# Fitting an antibody to the surface of a ferredoxin

The site on this ferredoxin, from the Terrabacteria group, posed a mixed chemical problem. Nonpolar side chains lay among acidic ones, so a binder had to cover greasy surface without stripping water from charges it could not satisfy. All structures and changes in binding described here were predicted, not measured.

Target sequence: MGDDRQSSTGRFRLWIDDACITACQCVLIDPELFGFDDDGVTVVLVDEVPGDKLPSASAAVDNCPIGAIHLDPTPHV

Starting antibody Fv: VH: QVQLVQSGAEVKKPGSSVKVSCKASGGSFNNDAIIWVRQAPGQGLEWMGRIIVIPGDTNYAQKFQGRVTITADKSTTTAYMELSSLRSEDTAVYYCARIGLTREEAGLDDWGQGTLVTVSS VL: DIQMTQSPSTLSASVGDRVTITCRASQSIYDLLAWYQQKPGKAPKLLIYKASDLRSGVPSRFSGSGSGTEFTLTISSLQPDDFATYYCQQYFSDRDTFGQGTKLEIK

Structure prediction before any mutation:
């Protein structure tokens, strides 16, 4: 989590790798970023993380005990 | 509007178990987390645990691990909390609450009316 | 488990006062803090989530702020309906915890 993270500091992609069996707490952390598919598997709901959601995304990364949730700067410019 | 109706008050002896029900109506239930919170007379709120209805994932407070079981029955839209090996310190009002897990429901919660469980010899 | 410590435990105030209640977490919980109001004999009522987001229907005199380990609930102009007990709650971890509560009493 950093200093005052402005919505214009950069673009970030949120994703869940295949090591994740379930990331159920992340849906409780932010149901606008995370949800469940029809089989009950956790999925990311956004293509790009809104700037005001970066703290929630970072919290989800930090909360995951197996490190299966990732928040990366987008590689395109 | 989601409504949660809990089972009625109970008087229990030490060493026994209690199972409190929490019937949900007016919502999807399957897209919910159900939490259980208790409050002893004159005391603060104490989080006991929660279930995420689908996929059925549970977590319990350390204090209750091994004594509490939380379940959900999707066909009756009812969650249950069972607390075993009751002691006088378990006398409290037990609440269930619903947290919707869809995008449209962020920041919404609904609470049951509370169930008084009294543990006395 | 993450310890949540509220201060003060009891607060006496008059209608129209500005009141502030604080909550401290034993470790960073980011902004994943909720504030609840509870009146005697009633279930708690959610006021604020994500530290500062007002639940729909909550009067705008309520506000929340903070991140990391330090959080505040402010009532800008106290109304008679606001005398209650207030709890903070973290939901960052898989095992939620409440603060011990702050009872707001009429002076």
């Amino acid at each position: 989590m950093g200093d005052d993270r402005q919505s214009s500091t950069g673009r970030f992609r949120l994703w869940i790798d295949d090591a994740c069996i379930t990331a159920c707490q992340c849906v409780l952390i932010d149901p606008e970023l995370f949800g469940f598919d029809d089989d009950g598997v956790t999925v990311v709901l956004v293509d790009e993380v809104p700037g005001d959601k970066l703290p929630s995304a970072s919290a989800a990364v930090d909360n995951c005990p197996i490190g299966a949730i990732h928040l990366d700067p987008t590689p395109h410019v | 509007q989601v409504q949660l109706v809990q089972s009625g008050a109970e008087v229990k002896k030490p060493g026994s178990s209690v199972k409190v029900s929490c019937k949900a109506s007016g919502g999807s239930f399957n897209n919910d987390a159900i939490i259980w919170v208790r409050q002893a007379p004159g005391q603060g709120l104490e989080w006991m645990g929660r279930i995420i209805v689908i996929p059925g994932d549970t977590n319990y407070a350390q204090k209750f691990q091994g004594r509490v079981t939380i379940t959900a029955d999707k066909s009756t839209t009812t969650a249950y909390m069972e607390l075993s090996s009751l002691r006088s310190e378990d006398t409290a009002v037990y609440y269930c609450a619903r947290i919707g897990l869809t995008r449209e429901e962020a920041g919404l919660d609904d609470w049951g009316q509370g169930t008084l469980v009294t543990v006395s010899s | 488990d993450i310890q949540m410590t509220q201060s003060p435990s009891t607060l006496s105030a008059s209608v129209g006062d500005r009141v502030t209640i604080t909550c401290r977490a034993s470790q960073s919980i980011y902004d994943l803090l909720a504030w609840y109001q509870q009146k005697p004999g009633k279930a708690p009522k959610l006021l604020i989530y994500k530290a500062s987001d007002l639940r729909s229907g909550v009067p705008s005199r309520f506000s929340g702020s903070g991140s990391g380990t330090e959080f505040t609930l402010t009532i800008s102009s106290l109304q008679p309906d606001d005398f209650a007990t207030y709890y903070c709650q973290q939901y960052f971890s898989d095992r939620d915890t409440f603060g011990q509560g702050t009872k707001l009493e009429i002076k």

The prefixes H: and L: mark the antibody's heavy and light chains, and unprefixed residues belong to the target. Numbering is sequential along each chain.

Initially, the heavy chain covered Cys24, Val27, Leu28 and Phe36, while the light chain lay along the helical stretch bearing Ala59 and Asp62. Each design was built on the incumbent, the best design up to that point.

## H:Ile54Leu

In CDR-H2, H:Ile54 only grazed Phe36 and Gly40. Relative to the starting antibody, leucine made a better predicted binder, which became the incumbent. The new side chain rested against both residues, probably because moving the branch away from the backbone suited the shape of this surface.

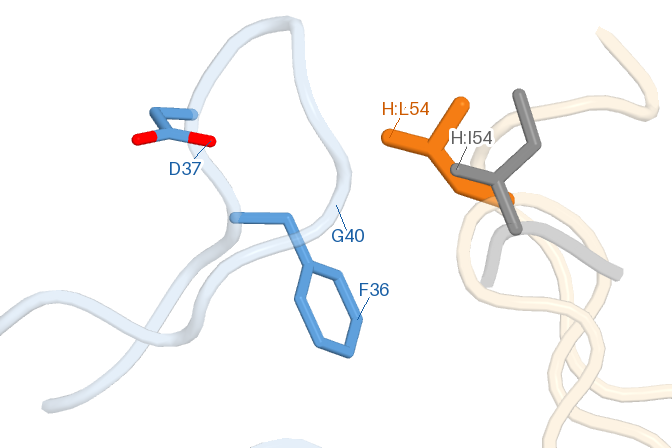
H:Ile54Leu is shown with the old side chain in gray, the new one in orange, and target Phe36, Asp37 and Gly40 in blue. These views use one predicted model apiece and draw its polar contacts as dashes; the description keeps to bonds found in a majority of the models.

## H:Asn31Arg/H:Arg103Pro

H:Asn31 in CDR-H1 had no lasting target contact, while H:Arg103 in CDR-H3 touched Glu32 and Leu45 and hydrogen-bonded to the Glu32 backbone. The predicted effect on binding was favorable, and both replacements were carried forward.

H:Arg31 formed a salt bridge with Asp38 and a hydrogen bond to the Phe36 backbone. H:Pro103 kept the packing without the hydrogen bond. The new charge pair or a stiffer loop could have helped, but neither replacement was tested alone.

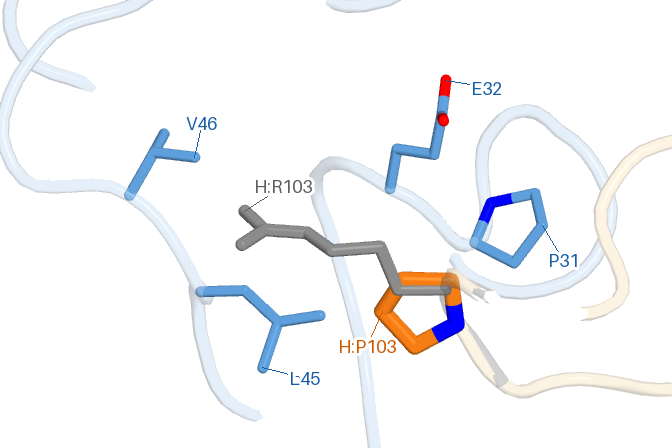
H:Arg103Pro is shown beside target Pro31, Glu32, Leu45 and Val46.

## L:Tyr30Asn

L:Tyr30 in CDR-L1 lay across Ser58, Ala59 and Asp62, hydrogen-bonding to the last. In the asparagine variant, the modelled hold on the target was weaker. Only the Ala59 contact survived, suggesting that asparagine, although able to form hydrogen bonds, lacked the necessary reach.

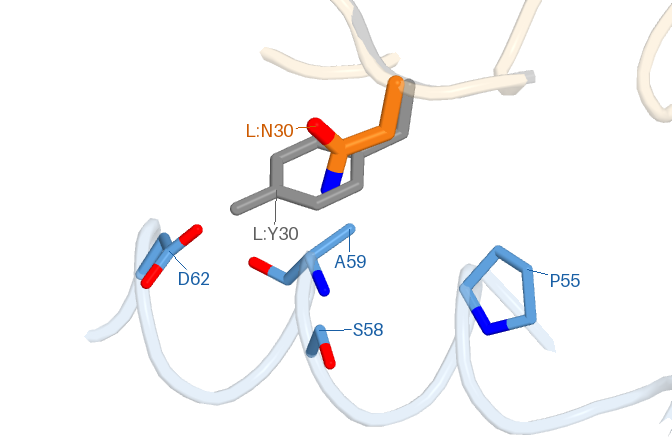
L:Tyr30Asn is shown with target Pro55, Ser58, Ala59 and Asp62.

## H:Thr102Ile

H:Thr102 in CDR-H3 merely brushed Pro31. Isoleucine gave a predicted binder roughly equivalent to the incumbent and was not kept. It too only brushed Pro31, so the extra nonpolar surface apparently found little to cover.

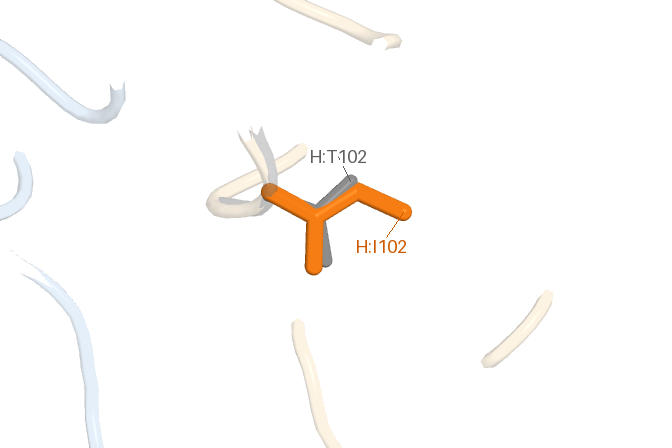
H:Thr102Ile is shown with no target residue near enough to draw.

## L:Tyr30Leu

Leucine replaced the tyrosine that spanned Ser58, Ala59 and Asp62. The computed effect on binding was strongly unfavorable.

L:Leu30 touched Pro55 and Ala59 but left Ser58 and Asp62. L:Lys50 also traded its salt bridge with Asp30 for a hydrogen bond to the Asp52 backbone. Nonpolar bulk alone seemed a poor substitute for a ring tipped with a hydroxyl.

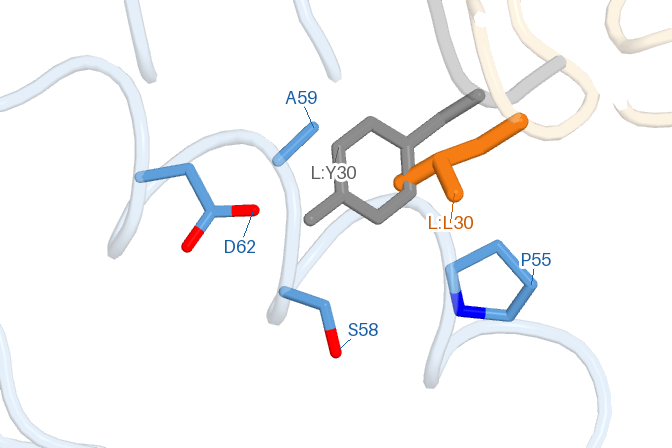
L:Tyr30Leu appears beside target Pro55, Ser58, Ala59 and Asp62.

## L:Asp31Tyr

L:Asp31 in CDR-L1 made glancing contact with Pro55 and Ser56. With tyrosine there, the predicted hold was weaker.

The ring settled against Pro55, but H:Ala106 lost contact with Glu32, L:Leu32 with Ala59, and L:Tyr91 with Ile29. Making room for one local gain may have unsettled the wider interface.

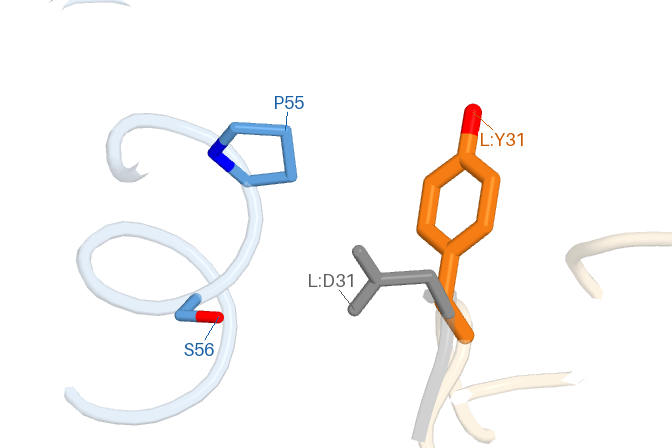
L:Asp31Tyr is shown with target Pro55 and Ser56.

## H:Ile52Thr/L:Leu32Phe

H:Ile52 in CDR-H2 touched Cys24, Leu28 and Phe36, and L:Leu32 in CDR-L1 touched Ile29 and Ala59. Relative to the incumbent, the pair made a far poorer predicted binder.

Threonine lost Leu28, while phenylalanine added Ser56. Elsewhere, the heavy chain gained contacts with Gly40 and Phe36, but H:Ala106 lost Glu32, L:Tyr30 lost Ser58, and L:Tyr91 lost Ile29. Reduced nonpolar cover, crowding or both could have been responsible.

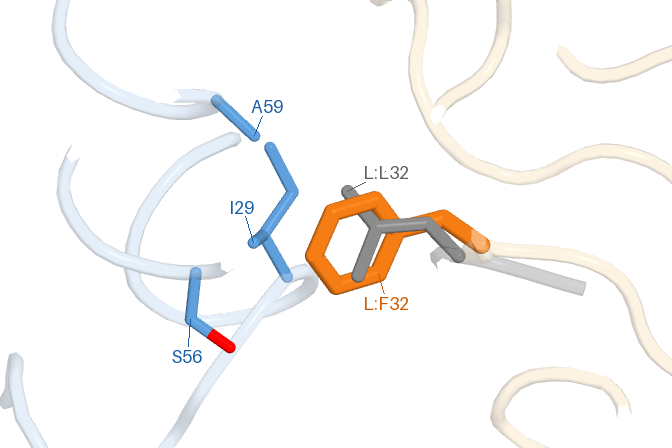
L:Leu32Phe is shown with target Ile29, Ser56 and Ala59.

## H:Leu101Phe

H:Leu101 in CDR-H3 sat against the helical residues Val27 and Leu28. The prediction for phenylalanine was unfavorable.

The ring kept Val27 but exchanged Leu28 for Phe36. Among other shifts, H:Arg50 and H:Ile99 also left Leu28, although H:Ala33 reached it. The larger side chain probably disturbed the fit around that leucine.

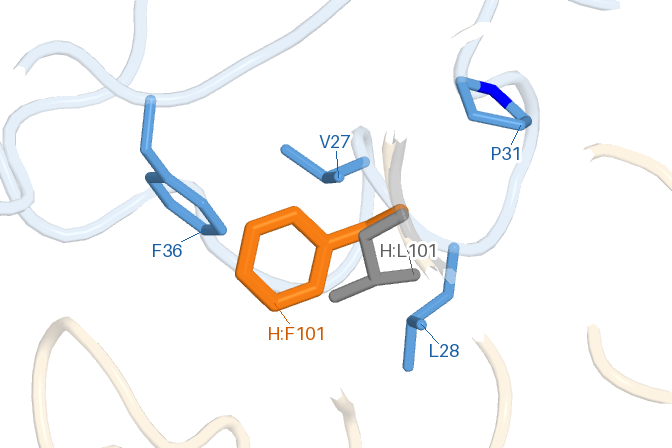
H:Leu101Phe appears among target Val27, Leu28, Pro31 and Phe36.

## H:Arg50His/L:Tyr30Leu

H:Arg50 in CDR-H2 hydrogen-bonded to Gln25 and leaned on Leu28, while L:Tyr30 engaged Ser58, Ala59 and Asp62. In this variant, the modelled hold was much weaker.

Histidine retained only Leu28, and L:Tyr91 also lost its backbone hydrogen bond with Gln25. L:Leu30 again touched just Pro55 and Ala59. Because that replacement had fared very poorly alone, the histidine's share of the loss remained unknown.

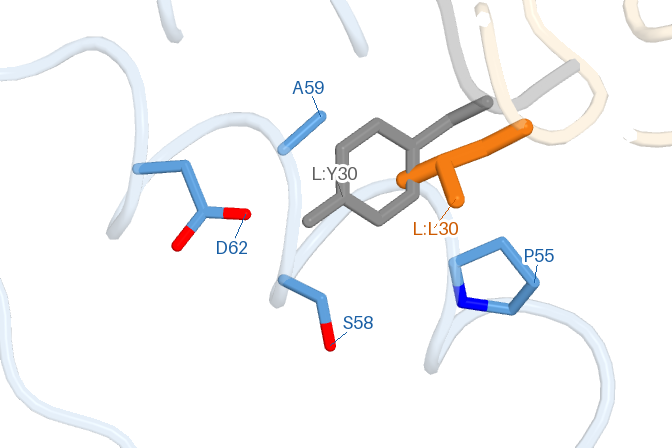
L:Tyr30Leu is shown against target Pro55, Ser58, Ala59 and Asp62.

## H:Leu54Tyr/H:Leu101Met

H:Leu54 covered Phe36 and Gly40, and H:Leu101 covered Val27 and Leu28. Together, the replacements made a poorer predicted binder than the incumbent.

Methionine kept its predecessor's partners and added Phe36. Tyrosine left Phe36, lay against Asp39 and Gly40, and hydrogen-bonded to the Asp39 backbone. Meanwhile, H:Arg31 lost its bonds to Asp38 and the Phe36 backbone, a plausible cost that could not be assigned to either replacement.

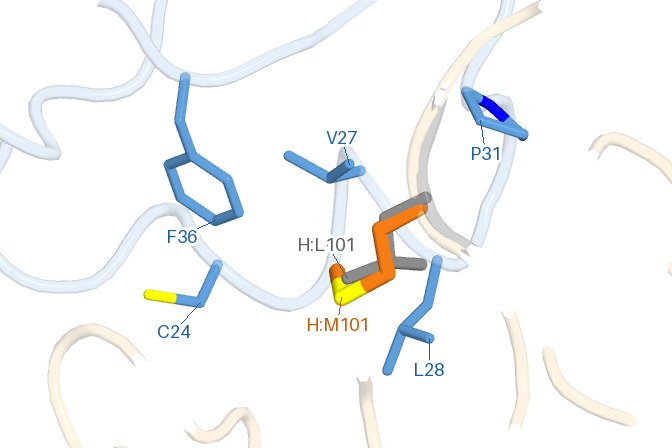
H:Leu101Met is shown with target Cys24, Val27, Leu28, Pro31 and Phe36.

## L:Leu32Ser

L:Leu32 rested on Ile29 and Ala59. The computed effect of serine on binding was favorable, and this design became the incumbent.

Serine scarcely reached either residue, so the contacts did not explain the gain. One possibility was that a smaller side chain let its neighbors settle more comfortably.

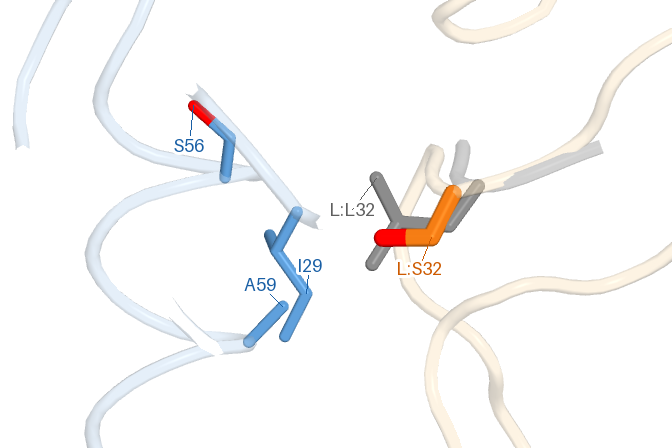
L:Leu32Ser appears beside target Ile29, Ser56 and Ala59.

## L:Ser32Phe

The incumbent's L:Ser32 only skimmed Ile29 and Ala59. In the phenylalanine variant, the predicted hold was far weaker.

The ring contacted Ile29, Ser56 and Ala59, and L:Lys50 gained a hydrogen bond to Ser56. However, L:Tyr91 lost Ile29 and L:Phe92 lost Asp62. The ring may have acted as a wedge, making its own contacts at the expense of CDR-L3.

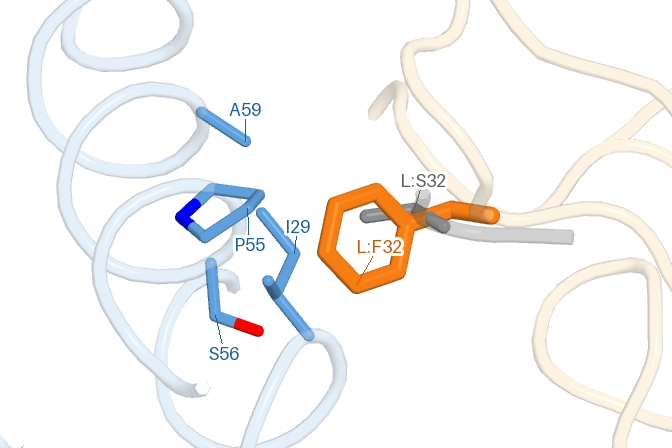
L:Ser32Phe is shown with target Ile29, Pro55, Ser56 and Ala59.

## H:Asp57His/H:Leu101Gly

H:Asp57 in CDR-H2 touched Cys24, and H:Leu101 touched Val27 and Leu28. Relative to the incumbent, this pair was predicted to bind more poorly.

Histidine kept Cys24, whereas glycine only grazed Val27 and Pro31. H:Ile99 also lost Leu28, and L:Asp94 lost Gln25. Removing the leucine side chain seemed the likelier cause, though it was not isolated.

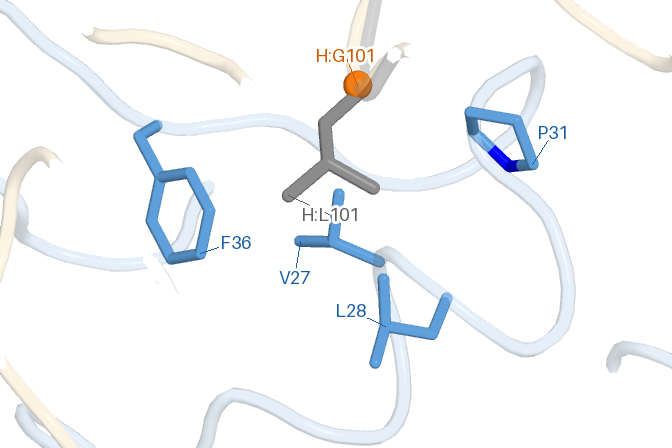
H:Leu101Gly is shown with target Val27, Leu28, Pro31 and Phe36.

## L:Lys50Pro

L:Lys50 in CDR-L2 formed a salt bridge with Asp30 but sat near the like-charged Lys53. The predicted effect of proline was about neutral, so lysine stayed.

Proline made no persistent target contact, while H:Ala106 gained Pro31 and H:Ile99 lost Leu28. Removing an attraction and a repulsion together may have left the balance little changed.

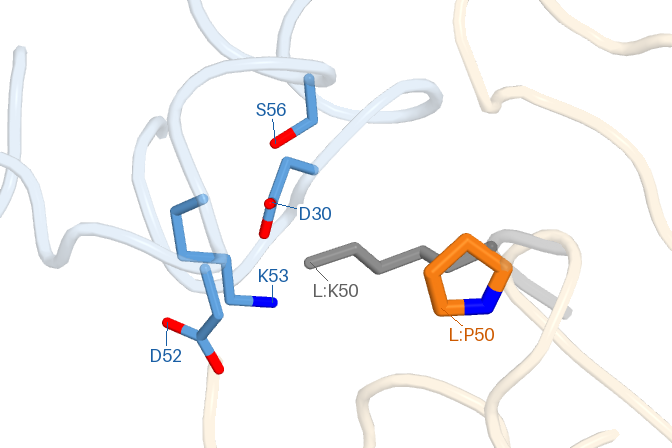
L:Lys50Pro appears with target Asp30, Asp52, Lys53 and Ser56.

## H:Ala33Ile/L:Ser93Leu

H:Ala33 in CDR-H1 lightly touched Leu28, and L:Ser93 in CDR-L3 made a backbone hydrogen bond with Gln25. In this variant, the computed hold was much weaker.

The antibody could not be placed reliably on the target, leaving no contacts to interpret. Either enlarged side chain might have lacked room.

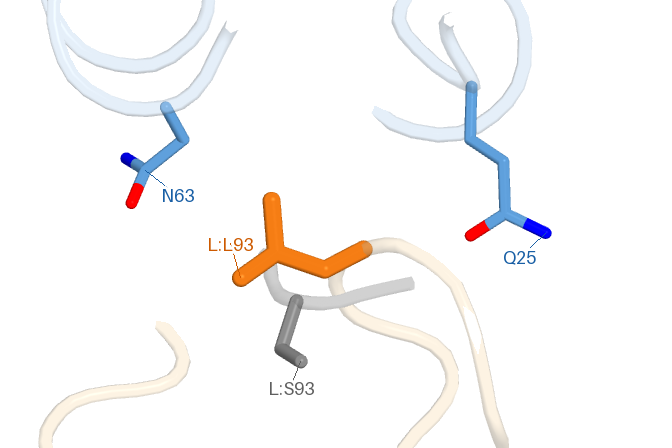
L:Ser93Leu is shown with target Gln25 and Asn63.

## The final design: H:Asn31Arg/H:Ile54Leu/H:Arg103Pro/L:Leu32Ser

The best design carried these four replacements and was predicted to bind far better than the starting antibody. Its interface was modelled with moderate confidence.

Final sequence: VH: QVQLVQSGAEVKKPGSSVKVSCKASGGSFNRDAIIWVRQAPGQGLEWMGRIIVLPGDTNYAQKFQGRVTITADKSTTTAYMELSSLRSEDTAVYYCARIGLTPEEAGLDDWGQGTLVTVSS VL: DIQMTQSPSTLSASVGDRVTITCRASQSIYDSLAWYQQKPGKAPKLLIYKASDLRSGVPSRFSGSGSGTEFTLTISSLQPDDFATYYCQQYFSDRDTFGQGTKLEIK

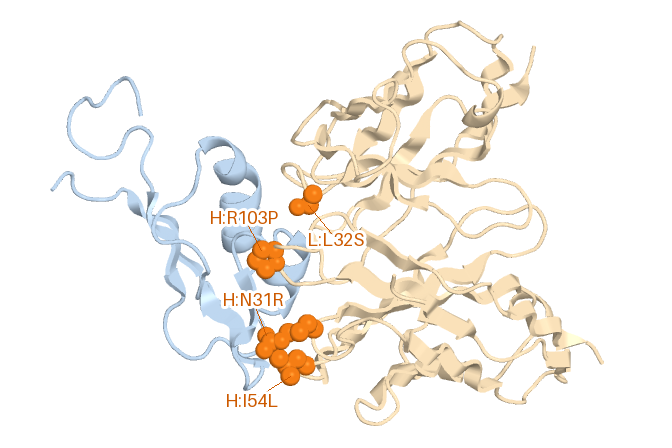
The whole final complex is shown with the target in pale blue, the antibody in pale orange, and side chains differing from the start as orange spheres.

## What this target asked of a binder

On the heavy chain, the predictions favored medium-sized aliphatic side chains, with H:Ile52, H:Leu54 and H:Leu101 covering the patch formed by Cys24, Val27, Leu28, Phe36 and Gly40. H:Arg31, which reached Asp38, was favored jointly with H:Pro103. Gln25 remained hydrogen-bonded to H:Arg50 and the CDR-L3 backbone.

On the light chain, they favored L:Tyr30, apparently for its broad ring and its bond to Asp62, and a small residue such as serine at L:32. L:Phe92 covered the same target helix.

The predictions argued against shortening L:Tyr30, placing aromatic rings at L:31, L:32 or H:101, and enlarging H:33 and L:93 together. Added bulk often won a local contact while costing others, so each replacement had to be judged across the whole interface.